The target is a bacterial DnaJ domain-containing protein, possibly a single domain of it.

Target sequence (residues carry no prefix): MDKFEMIDKARKILGLGEETNREEIKEKYRELMKKYHPDKTSDNQEYLEKAKNINWAYSVITSYCDEYKFSFSREDIERMNPELKLNRQFGDDWLLK

Starting antibody Fv (H: heavy, L: light, each numbered sequentially): VH: EVQLVESGGGLVKPGGSLRLSCAASGFTFSDYWMNWVRQAPGKGLEWVGRIIHGSDSAPTDYAAPVKGRFTISRDDSKNTLYLQMNSLKSEDTAVYYCTTPDEVTDDDDLFYYWGQGTLVTVSS VL: QSVLTQPPSVSGAPGQRVTISCTGSSSNFGDLRKFYWYQQLPGTAPKLIIYGNYKRPSGVPDRFSASKSGPSASLAITGLQAEDEADYYCQSTDLEENLGLVFGTGTKVTVL

All structures and binding changes described here come from computation, not from experiment.

The mutant H:D31->Y is predicted to weaken binding. In CDR-H1, H:D31 makes a backbone hydrogen bond with the target's R30. The tyrosine version cannot be placed on the target with confidence, so its contacts offer no explanation. The starting design stays as the current lead.

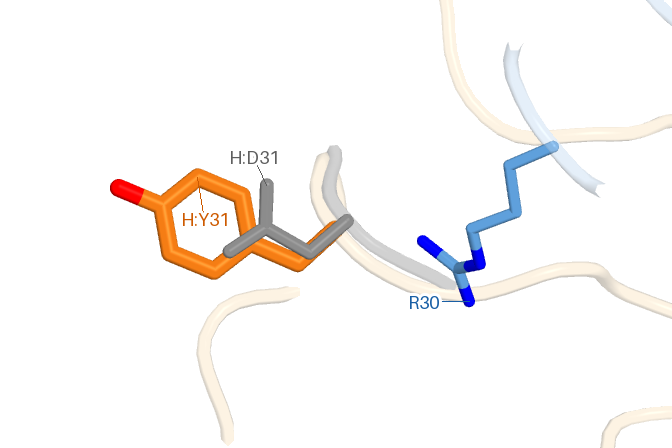
H:D31->Y is overlaid on the earlier pose near R30, with the old side chain gray, the new one orange and target residues blue. Here and below, any dashes link polar atoms that lie close in one sampled model; the description keeps to bonds found in a majority of the models.

L:L32->V is predicted to strengthen binding and becomes the current lead. The CDR-L1 leucine lies against K3, I7, V60 and S63, with a backbone hydrogen bond to S63, whereas valine sits against W56, S59 and V60. L:D31 loses its salt bridge to K3 and L:F29 leaves S59, but L:K34 escapes the like charge of R22. The shorter hydrophobic side chain may let the loop settle better beside W56.

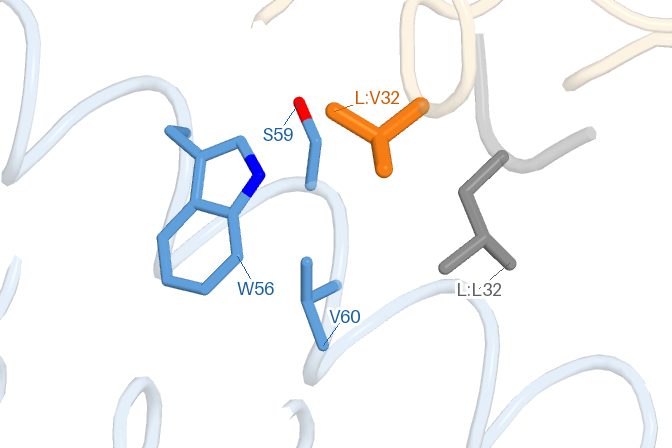
L:L32->V is shown with W56, S59 and V60, the old binder overlaid on the new pose.

With H:D108->Y, the model predicts a more stable complex, and the swap is carried forward. This CDR-H3 position trades salt bridges to K26 and R30 for packing against K26, Y29, R30 and Y58. A ring plausibly suits these aromatic neighbors and the long stems of the basic residues. H:D106 gains a salt bridge to R22 and a backbone hydrogen bond to Y58, while H:W33 loses R30 and L:K34 loses its salt bridge to D66.

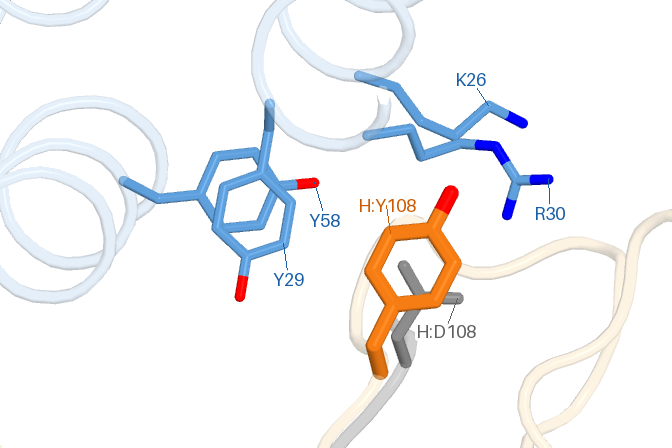
H:D108->Y is shown among K26, Y29, R30 and Y58.

H:Y108->W is predicted to destabilize the complex, so tyrosine stays. Tryptophan keeps Y29 and R30 but loses K26 and Y58, and the backbone hydrogen bond between H:T60 and D39 disappears. The larger ring apparently fits this site less well.

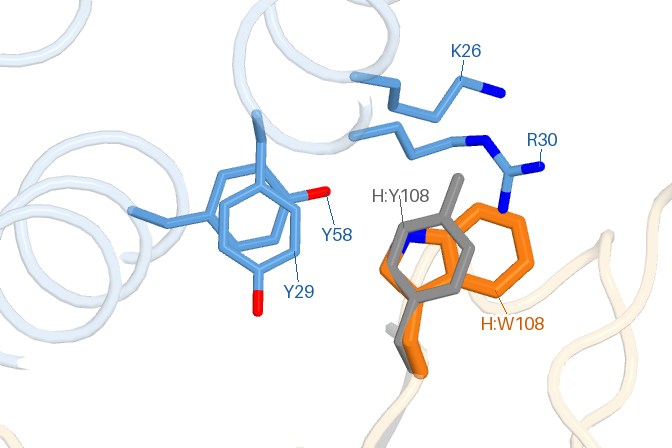
H:Y108->W appears beside K26, Y29, R30 and Y58.

The mutant L:K34->N + L:E97->Y + L:N98->Y is predicted to weaken binding and is set aside. L:K34 in CDR-L1 hydrogen-bonds to T62, whereas asparagine finds no lasting partner. In CDR-L3, both original residues only graze K52; L:Y98 now rests against it, and L:Y97 brushes P38. The lost hydrogen bond may matter, but the swaps cannot be judged separately.

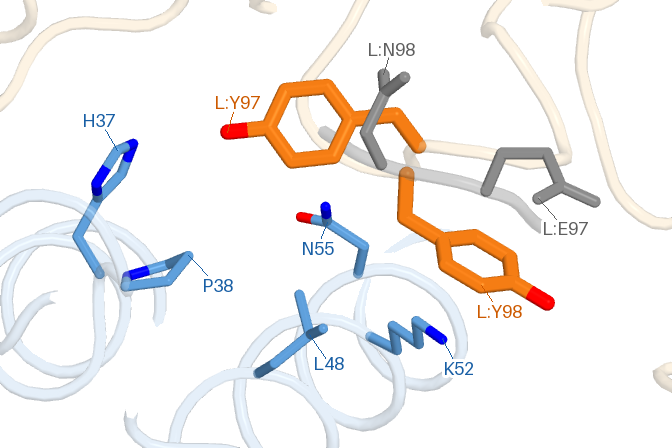
L:N98->Y and L:E97->Y are shown with H37, P38, L48, K52 and N55.

L:F29->Y leaves predicted binding about the same, and the current lead stands. Either ring at this CDR-L1 position lies against K52 and W56, and the added hydroxyl makes no new contact.

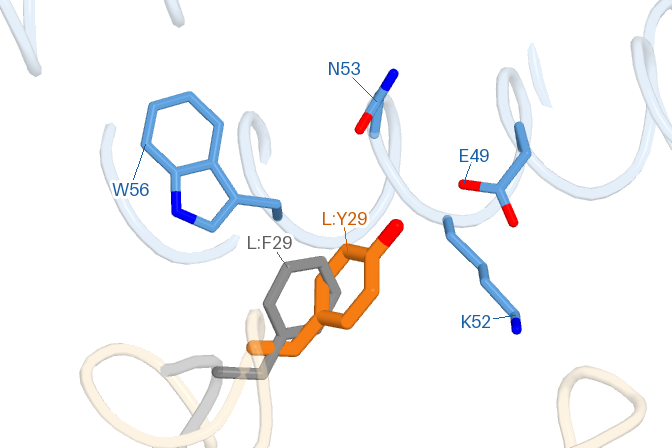
L:F29->Y is shown near E49, K52, N53 and W56.

For H:H53->Q + H:E103->D + L:L95->E, predicted stability is little changed, and the mutant is not kept. In CDR-H2, glutamine gives up histidine's contact with K34 but stays against R30 and hydrogen-bonds to its backbone. H:E103 in CDR-H3 loses a faint contact with K26, L:L95 in CDR-L3 loses equally faint ones with K52 and N55, and L:F29 leaves K52. Small gains and losses may cancel.

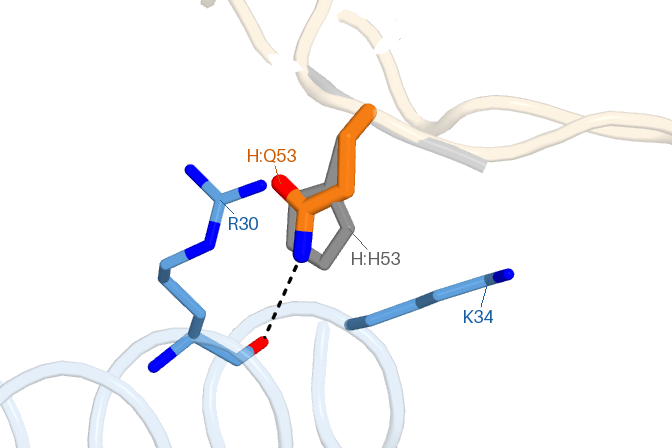
H:H53->Q appears with R30 and K34.

H:E103->D + L:Y54->P + L:L99->I is predicted to destabilize the complex and is dropped. The first two swaps remove marginal contacts with K26 and D66, respectively. In CDR-L3, isoleucine retains leucine's contacts with H37, P38, A51 and K52 but misses L48. L:V32 also loses W56, although H:I52 gains M33, H:P59 gains K34 and L:N53 hydrogen-bonds to S63. Poorer hydrophobic fit or a proline-constrained CDR-L2 could be responsible; neither is tested alone.

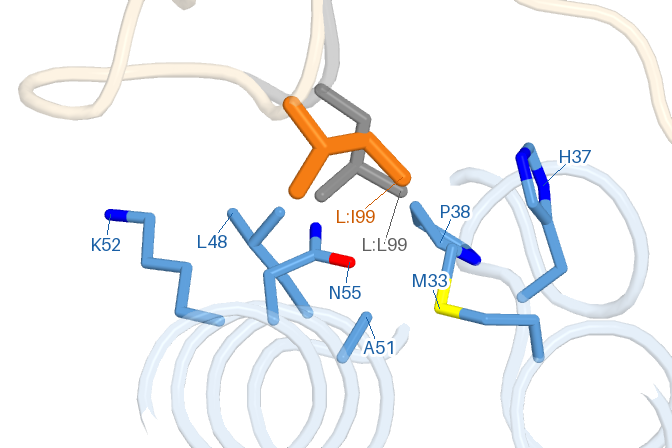
L:L99->I is shown among M33, H37, P38, L48, A51, K52 and N55.

L:N28->T has essentially no predicted effect on binding, and the current lead is unchanged. Neither side chain at this CDR-L1 position holds a contact with the target.

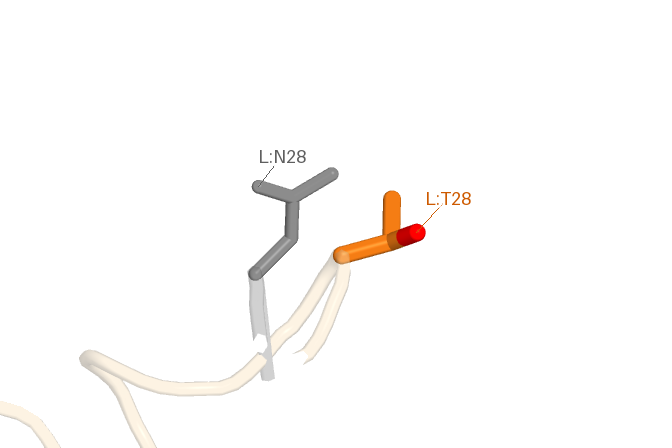
L:N28->T is shown with no target residue close enough to draw.

H:D106->Y is predicted to weaken binding sharply, so aspartate remains. The CDR-H3 salt bridge to R22 and backbone hydrogen bond to Y58 give way to packing on K26, Y29 and R30, with a hydrogen bond to R30. The pose shifts, and H:T60 loses its bond to D39. The new ring may be competing for the surface that H:Y108 already covers.

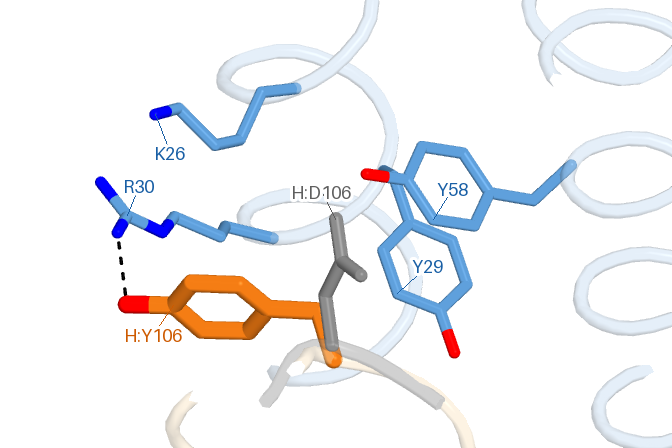
H:D106->Y appears with K26, Y29, R30 and Y58, the old binder overlaid on the new pose.

Predicted binding holds roughly steady with H:E103->Y, which is not adopted. Glutamate only skims K26, tyrosine makes no sustained contact, and H:I52 loses K34. Position H:103 appears peripheral.

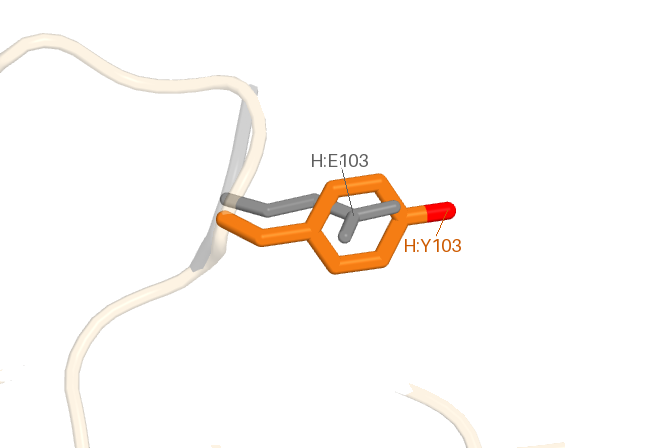
H:E103->Y is shown without any target residue in drawing range.

L:E96->T makes little difference to predicted stability, and the current lead stays. The CDR-L3 backbone hydrogen bond to K52 survives the change of side chain, although L:F29 loses its own contact with K52.

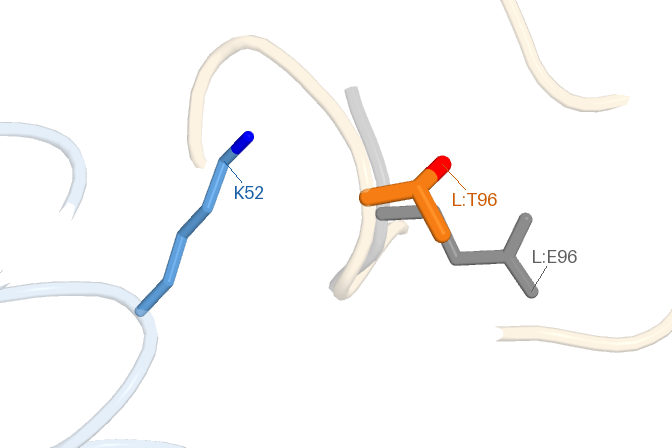
L:E96->T appears next to K52.

The mutant H:D106->L + H:Y108->K + L:L95->S is predicted to destabilize the complex greatly and is discarded. H:L106 keeps the backbone bond to Y58 and lies against R22, K26 and T62, but cannot form a salt bridge. H:K108 retains only Y29 of the tyrosine's partners, and L:S95 loses light contacts with K52 and N55. Removing an acid and adding a lysine beside this basic surface is plausibly costly, though the individual effects are unresolved.

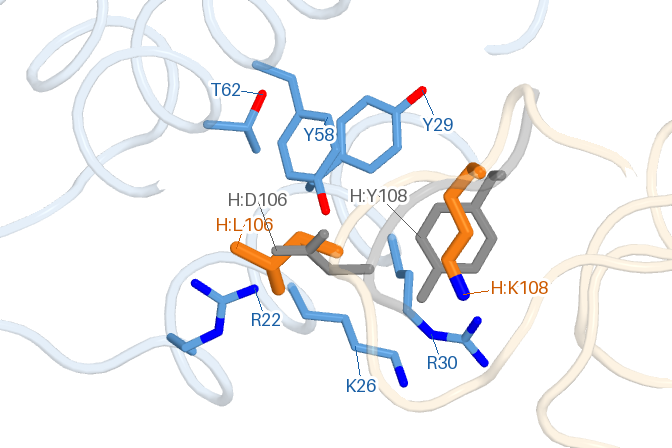
H:D106->L and H:Y108->K are shown with R22, K26, Y29, R30, Y58 and T62.

H:H53->E is predicted to leave binding much as it was, so histidine stays. Glutamate preserves the packing against R30 and K34 and adds a salt bridge to R30. The cost of stripping water from the charges may offset their attraction.

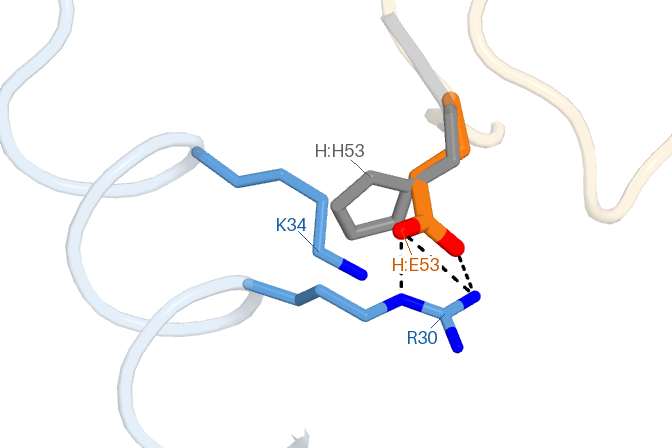
H:H53->E appears beside R30 and K34.

H:I52->Y + L:N28->T + L:F29->Y is predicted to strengthen binding, and all three swaps enter the current lead. In CDR-H2, H:Y52 lies against M33 and H37, where isoleucine touched K34. L:Y29 keeps K52 and W56, adding a hydrogen bond to E49 and a backbone one to W56; L:T28 remains out of contact. H:W33 regains R30, and H:H53 and H:S57 form backbone hydrogen bonds with K34 and K40, respectively. Each light-chain swap is about neutral alone, but H:I52->Y is never tested singly, so the gain belongs to the combination.

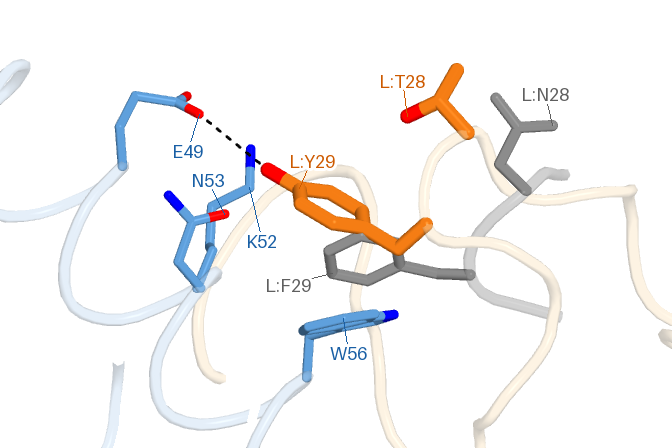
L:F29->Y and L:N28->T are shown with E49, K52, N53 and W56.

A large loss of binding is predicted for H:W33->I + H:H53->Q + H:G54->E, which is not kept. In CDR-H1, isoleucine loses all of tryptophan's packing on Y29, R30 and M33. H:Q53 leaves K34 and only grazes R30, while H:E54 loses glycine's slight contact with K34. H:S55 and H:D56 gain polar contacts with R30, and H:P59 moves from K34 to D39, but H:D31 loses R30 and H:Y52 loses M33. The missing indole is a plausible cause, though it is not isolated.

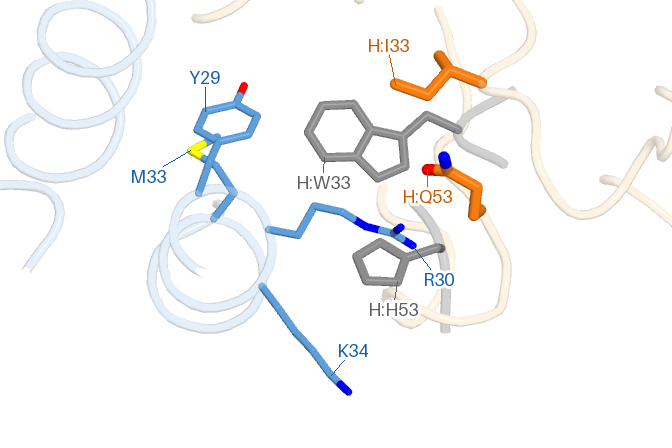
H:W33->I and H:H53->Q appear with Y29, R30, M33 and K34.

With L:E96->D, the complex is predicted to be about as stable, and glutamate is retained. The backbone hydrogen bond to K52 fades to a glancing contact, and L:Y29 loses its bond to E49. Neither interaction seems essential.

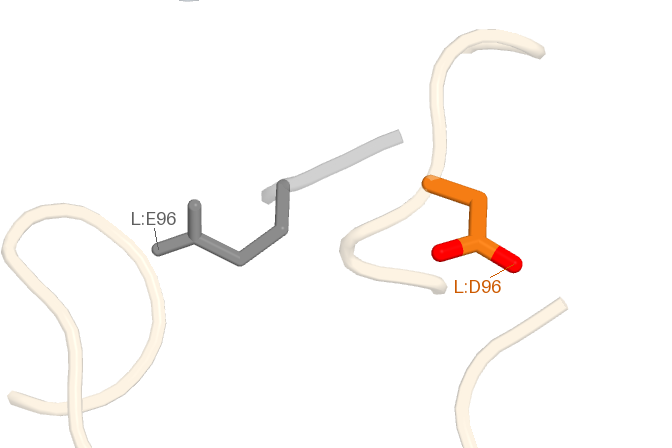
L:E96->D is shown with the old binder overlaid on the new pose and no target residue close enough to draw.

H:P59->W is predicted to destabilize the complex severely, so proline stays. This CDR-H2 residue nestles against K34, H37 and K40. The mutant has no reliable modelled pose, so crowding by the indole and loss of proline's backbone constraint are only conjectures.

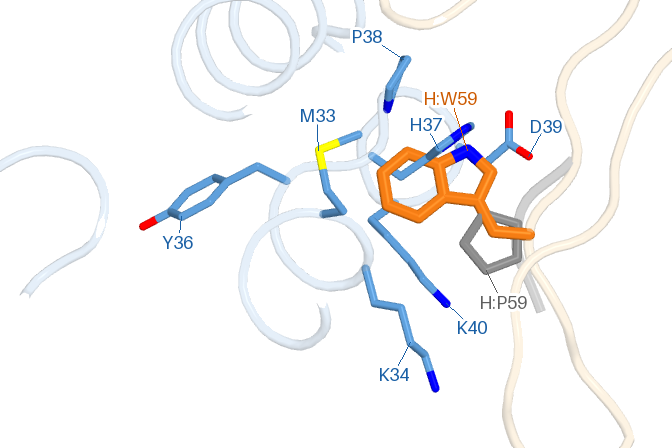
H:P59->W is overlaid on the earlier pose among M33, K34, Y36, H37, P38, D39 and K40.

The best design overall carries H:I52->Y + H:D108->Y + L:N28->T + L:F29->Y + L:L32->V. It is predicted to bind far more strongly than the starting antibody, with moderate confidence in the modelled interface.

Final sequence: VH: EVQLVESGGGLVKPGGSLRLSCAASGFTFSDYWMNWVRQAPGKGLEWVGRIYHGSDSAPTDYAAPVKGRFTISRDDSKNTLYLQMNSLKSEDTAVYYCTTPDEVTDDYDLFYYWGQGTLVTVSS VL: QSVLTQPPSVSGAPGQRVTISCTGSSSTYGDVRKFYWYQQLPGTAPKLIIYGNYKRPSGVPDRFSASKSGPSASLAITGLQAEDEADYYCQSTDLEENLGLVFGTGTKVTVL

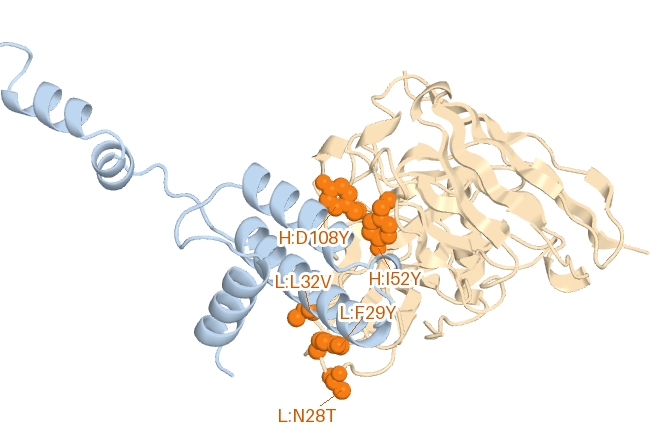
The whole final complex shows the target in pale blue, the binder in pale orange and the changed side chains as orange spheres.

Against this target, the predictions favor aromatic packing along the helix bearing K26, Y29, R30 and M33. Tyrosine at H:108 does better than aspartate or tryptophan, and it works alongside H:W33 and H:Y52, the latter reaching H37. Around H37 to K40, the favored design keeps the compact H:P59 and hydrogen bonds from H:S57, H:T60 and H:D61. Aspartate is preferred at H:106, although the final model retains only its backbone bond to Y58, without the R22 salt bridge.

On the light chain, the predictions favor a small hydrophobic residue at L:32 against W56, S59 and V60, and an aromatic ring at L:29 against K52 and W56. L:L99 covers M33, P38, L48, A51 and K52, while L:K34 and L:K55 supply positive charge opposite D66. Positions H:103, L:28 and L:96 tolerate the swaps tried, and an added salt bridge at H:53 brings no clear predicted gain. The predictions argue against bulky rings at H:31, H:59 and H:106 and, less directly, against shrinking H:W33 or placing lysine at H:108.